User: The target is the ribosome silencing factor from Parolsenella, possibly just one domain of it: MTQPMDVAREAALAADAKKATDIVALDVRGLSDVADAIVVCTAANSRLASSVVDEVEDRLRSRFGLSALSVTGENDGPWVLADFGDVLVHVFSPEGRDYYRIERLWGDAPAIDVAFED

The starting binder is a nanobody, numbered sequentially along its chain: QVQLQESGGGLVQAGGSLRLSCAASEHSYDFESLGWFRQAPGKEREFVAAIMDKLKIRYYADSVKGRFTISRDNAKRTQYLQMSSLKPEDTAVYYCAAADEPVASRAPDEWDYWGQGTQVTVSS

Predicted complex (target, then binder):
């Protein structure tokens, strides 16, 4: 049985491995009716955004047998959303991160403890 | 000129359900954020629910979590508030709100457009 918090941790680790920045994983159970966890990160450019999404998809498939239900947005646009059902992964350009500021909505959400690798 | 119009309010017994609708006068207009607020007699207007549909974000006030669901029909450009398990304390005038830019806030002053409100009365 796949636990959303474990999926979110793996997605955050995947983003970190591909040099995404400002990575936040939040437990939004009781705050959202569309997901249990969200992962938000910033990719400096479209090439990096594509690399982040690919790595997230690869790791979640490998570890959990979990494929994205959809991947929405353009890599050269302000954001990409990878939807894994109970877990949503948002990859923003720096401009998109500042424009949407979605983590402000989740100020009360507990952070998911992610042990980032050195 | 953008005008928002609520409908679906009324009188309902405690434990009952209502569905509120909000439509914009300009059907081609595409808002980044849509929301609902309410104001009970003698109280400040308070946040109820909001949606940024492109990002699959829906968020709710603590008092309505699990009982209310916000949604949007993109084809009709109409937002809805499904209210279930209604309580007398849900009695208020309900206002729909919209913004041209994303609103990552529960504060009323960050929203651009407002409807005229629809009365919801929950009897015990």

Where do they meet?

Advisor: The site includes target strand residues W79, L81, D83 and L88, helical Y100, I102 and L105, and loop residues D33, V34 and W106. The nanobody approaches mainly with CDR2, supported by CDR3 and nearby framework. All structures and effects on binding here are computed, with nothing measured.

User: What happens with I57V and E110Y together?

Advisor: This mutant is predicted to be harmful. In the starting design, binder I57 in CDR2 rests against target I102, L105 and W106, while E110 in CDR3 forms a salt bridge with target R104. Valine shortens a hydrophobic side chain and tyrosine removes a charge. Either could matter, but the mutant has no reliable pose to inspect.

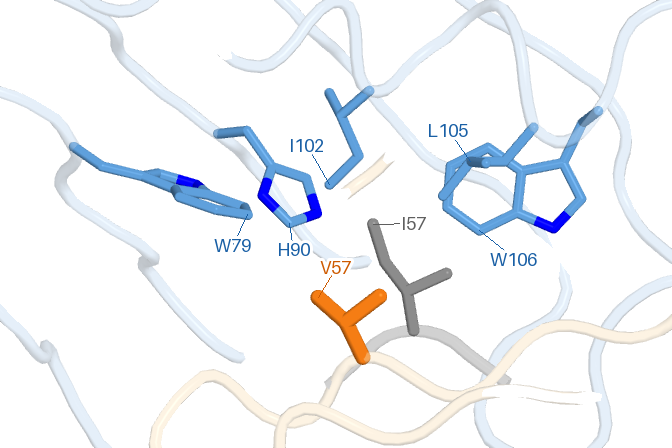
I57V near target W79, H90, I102, L105 and W106, with the old side chain gray, the new one orange and target residues blue. Here and below, any dashes link polar atoms that lie close in one sampled model; a bond that most other predictions lack is treated as absent in the text.

User: And K54S with R106I?

Advisor: The prediction is that the pair is harmful. Binder K54 in CDR2 lies against target W79, and binder R106 in CDR3 only grazes target L105. Both replacements remove a long, positive side chain, but without a dependable pose the cause stays open.

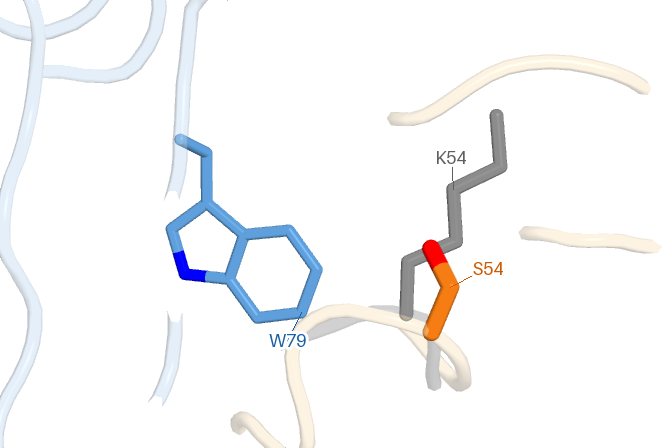
K54S beside target W79.

User: What about L55F, in CDR2?

Advisor: It is predicted to be very helpful, and this mutant becomes the incumbent. Leucine touches target W79, F92 and Y100, whereas phenylalanine keeps only W79, and the nanobody shifts. Binder M52 moves from target L105 to W79, binder K54 reaches target T72, and binder K56 adds target L88. Binder I57 loses target L105, and binder Y59 loses target W106. An aromatic ring against the tryptophan plausibly seats CDR2 better on the strands.

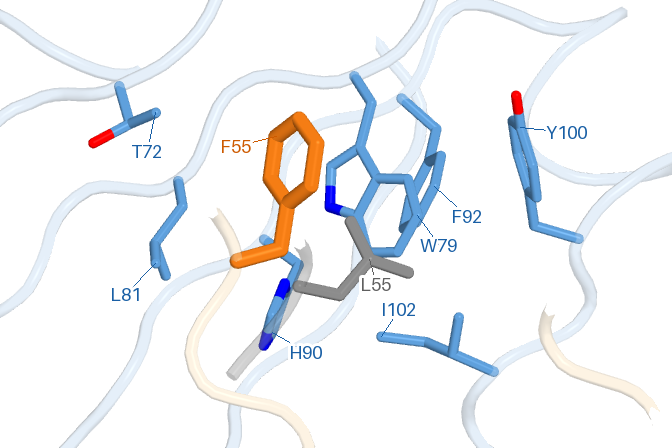
L55F among target T72, W79, L81, H90, F92, Y100 and I102.

User: With F55 in place, how does K56Y fare?

Advisor: Here the replacement is predicted to be strongly harmful. The binder's lysine lays its hydrocarbon stem on target L81 and L88 and pairs its charged tip with target D83. Tyrosine is bulkier and cannot form that salt bridge, which may explain the result, though no trustworthy pose emerges.

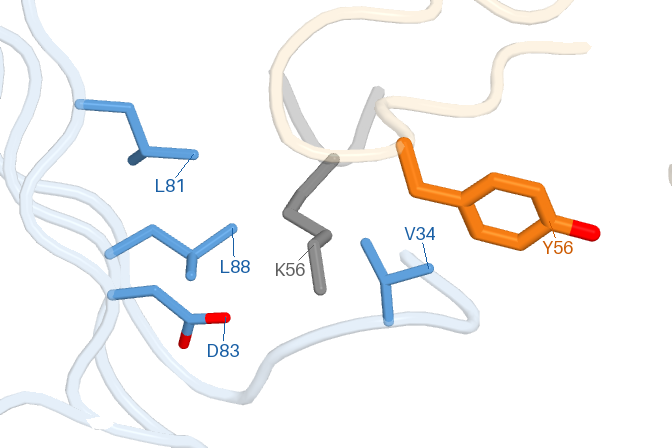
K56Y laid onto the earlier design's pose, with target V34, L81, D83 and L88.

User: What does A104F do in CDR3?

Advisor: It comes out as harmful in the prediction. The binder's alanine only brushes target Y100, I102 and L105, while phenylalanine presses on all of them and on W79. Binder I57 also trades target H90 for L105. The added contact brings no benefit, perhaps because the rigid ring is too large for this hydrophobic patch.

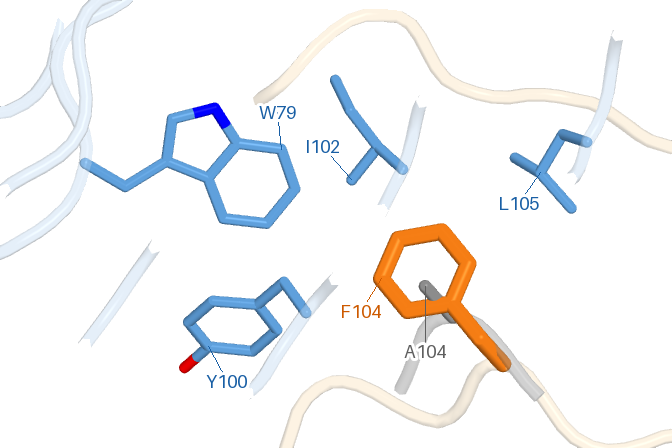
A104F with target W79, Y100, I102 and L105.

User: Suppose F55L is combined with K56L.

Advisor: Relative to the incumbent, that is predicted to be very harmful. Binder L55 touches target W79, H90 and Y100 and makes a backbone hydrogen bond to H90. Binder L56 keeps target L81 and L88 but loses the salt bridge to D83. The pose shifts, regaining starting contacts with target L105 and W106 as binder M52 and I57 leave target W79. Losing the ring and losing the charge may both contribute.

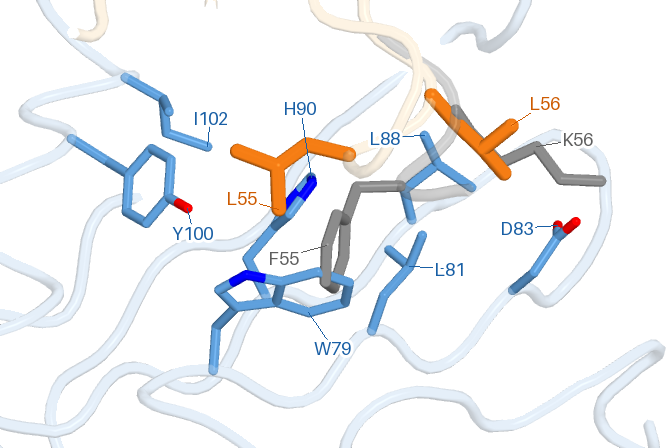
F55L and K56L with target W79, L81, D83, L88, H90, Y100 and I102.

User: How about P102Y?

Advisor: A strongly harmful effect is predicted. Proline and tyrosine at this CDR3 position both contact target W79 and Y100. Elsewhere, binder F55 gains target L81 and binder I57 loses target H90. These small changes hardly explain the drop; proline's restricted backbone may help hold the loop in shape.

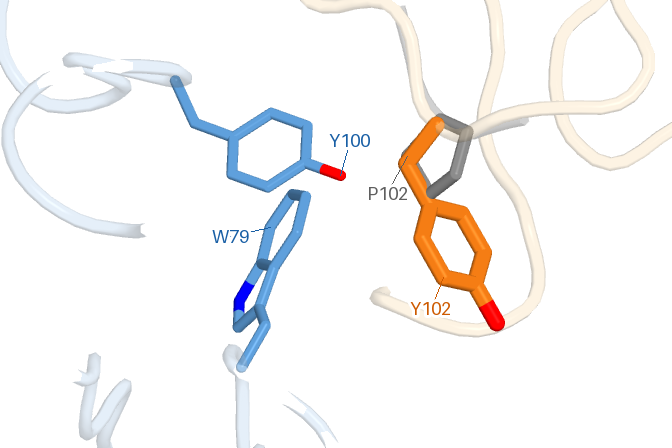
P102Y beside target W79 and Y100.

User: And Y59I, in CDR2?

Advisor: This is predicted to be highly harmful. The binder's tyrosine rests on target L105, and isoleucine keeps that contact while adding target W106. Binder I57 exchanges target H90 for L105. The contacts offer no clear cause, although a branched side chain may be a poor substitute for a flat ring here.

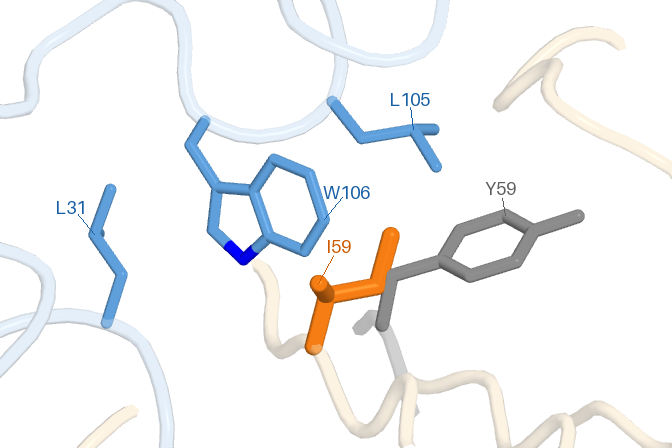
Y59I with target L31, L105 and W106.

User: What if F55N accompanies Y59F?

Advisor: Together they are predicted to be very harmful. Asparagine puts a small polar group where the binder's ring meets target W79, while Y59F removes only the hydroxyl from the residue on target L105. The former is the bigger chemical change, but the pose is uncertain and neither replacement is isolated.

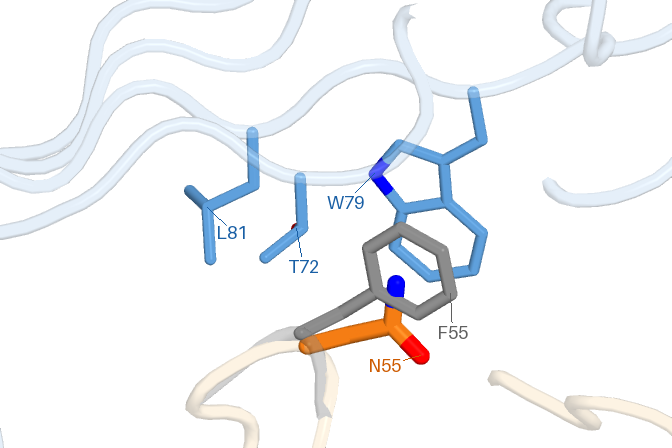
F55N near target T72, W79 and L81.

User: What comes of Y59I plus R106H?

Advisor: The combination is expected to be strongly harmful. Binder I59 again touches target L105 and W106, and binder I57 gains target L105. Histidine at binder position 106 skims target L105, just as arginine does. Y59I alone gives a similarly large loss, so there is no sign that histidine compensates.

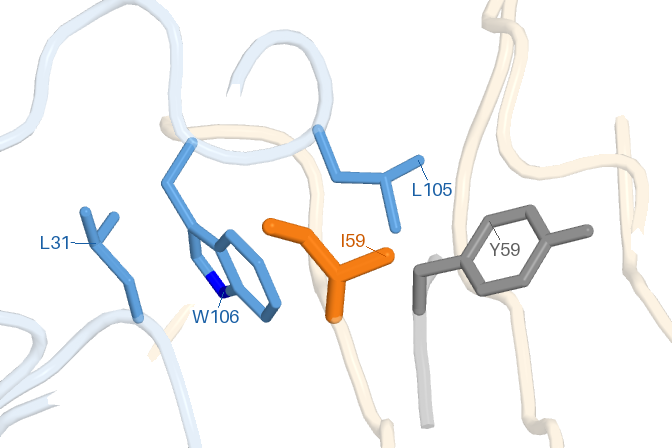
Y59I alongside target L31, L105 and W106.

User: And F55L with R58Y?

Advisor: Predictions mark this mutant as very harmful. It gives up the binder's ring on target W79, along with the CDR2 arginine that lies on target D33 and V34 and forms a salt bridge with D33. No credible pose results. Undoing the helpful L55F could be enough, so tyrosine's own effect is unknown.

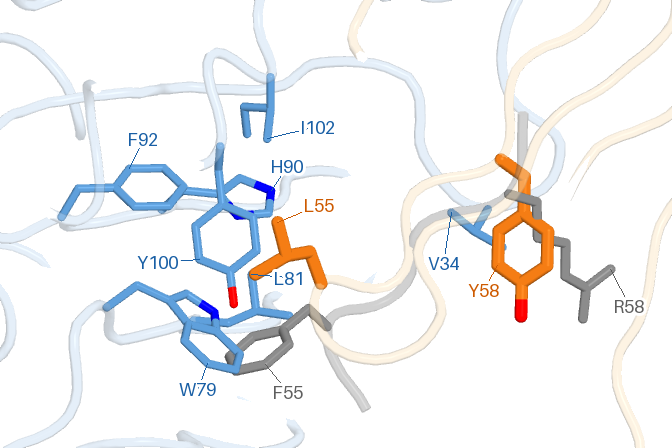
F55L and R58Y with target V34, W79, L81, H90, F92, Y100 and I102.

User: How do I57E and R58W fare together?

Advisor: They are predicted to be severely harmful. In the incumbent, binder I57 sits among target W79, H90, I102 and W106, a largely hydrophobic setting where a carboxylate would probably be costly to bury. Tryptophan also replaces the charge facing target D33 with bulk. With no settled pose, the blame cannot be divided.

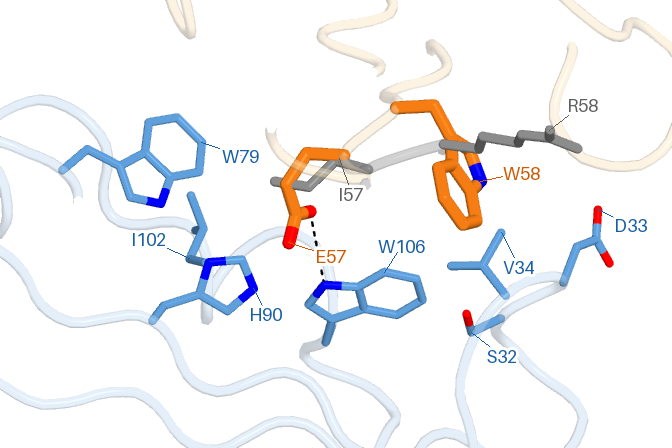
I57E and R58W with target S32, D33, V34, W79, H90, I102 and W106.

User: What about R58T alone?

Advisor: That replacement is predicted to be harmless, roughly matching the incumbent, which stays. The binder's threonine gives up the salt bridge and the packing on target D33 and V34, but hydrogen-bonds to D33. A small polar partner seems sufficient for this aspartate.

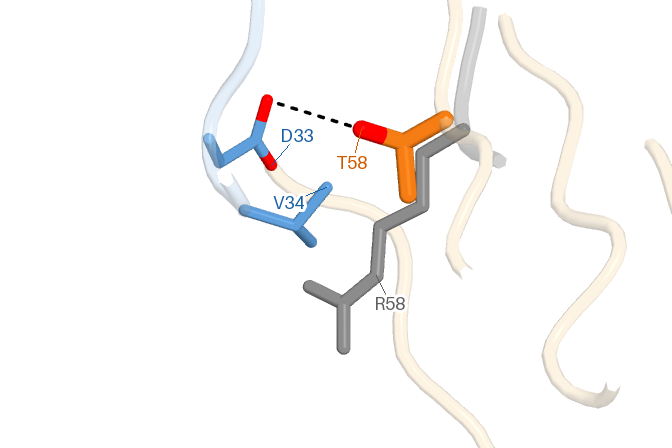
R58T beside target D33 and V34.

User: What happens with K54N and A104V?

Advisor: The pair is predicted to be helpful, and both replacements pass into the new incumbent. Binder position 54 goes from packing on target T72 to a backbone hydrogen bond with it. Binder V104 settles against target W79, Y100 and L105, where alanine makes only glancing contact. Binder K56 packs closer to target D83, and binder I57 swaps target H90 for L105. Valine may fill the space without phenylalanine's bulk, but neither replacement can be credited alone.

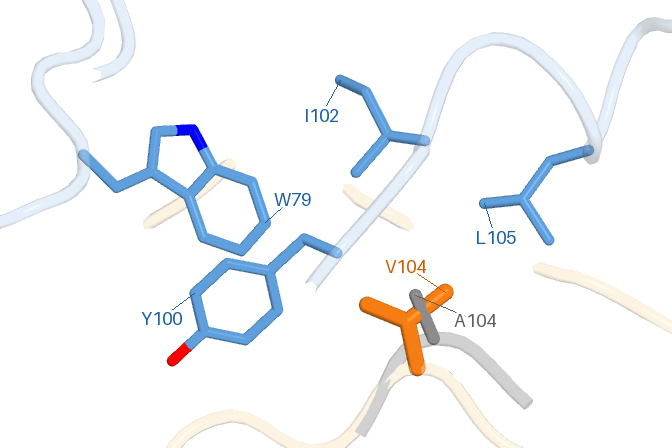
A104V with target W79, Y100, I102 and L105.

User: And Y59I on this incumbent?

Advisor: In this background it is predicted to be harmful. Isoleucine retains the tyrosine's contact with target L105, but binder M52 loses target W79. The tyrosine may help position the rest of CDR2, although that loss of contact does not appear in the earlier Y59I mutants.

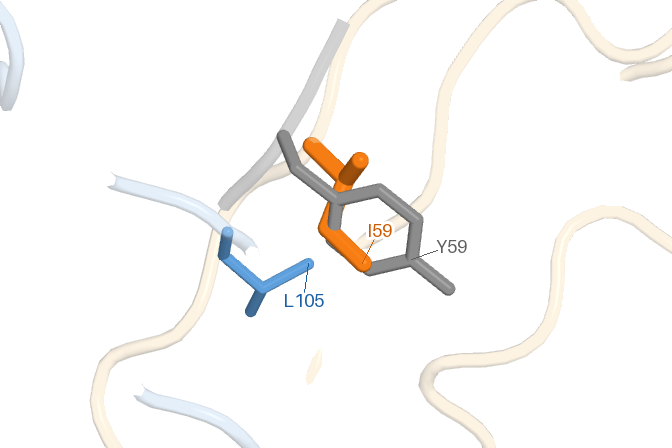
Y59I next to target L105.

User: Which design is best overall?

Advisor: The one carrying K54N, L55F and A104V is predicted to be far better than the start, with moderate confidence in its modelled interface. Its sequence is: QVQLQESGGGLVQAGGSLRLSCAASEHSYDFESLGWFRQAPGKEREFVAAIMDNFKIRYYADSVKGRFTISRDNAKRTQYLQMSSLKPEDTAVYYCAAADEPVVSRAPDEWDYWGQGTQVTVSS

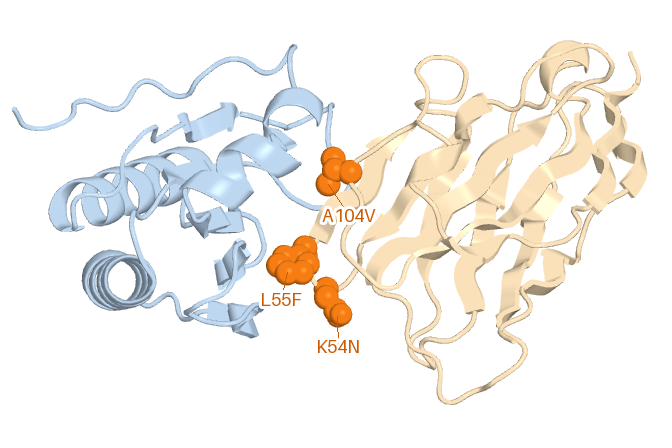
The final complex, with the target pale blue, the binder pale orange and side chains that differ from the start as orange spheres.

User: So what does this target want from a binder?

Advisor: The predictions favor hydrophobic packing around target W79, which meets binder M52, F55, I57, P102 and V104. Phenylalanine at binder position 55 is the clearest single gain. They also favor binder K56, spanning target L81 and L88 to reach D83, and binder Y59 on target L105. Binder position 58 accepts arginine or threonine opposite target D33, which also hydrogen-bonds to framework Y60. Binder N54 and V104 are supported as a pair.

They argue against aromatic replacements at binder positions 56, 102 and 104, isoleucine at 59 and, less certainly, a charge at 57. Side chains that fit their surroundings appear to matter more than a longer list of contacts.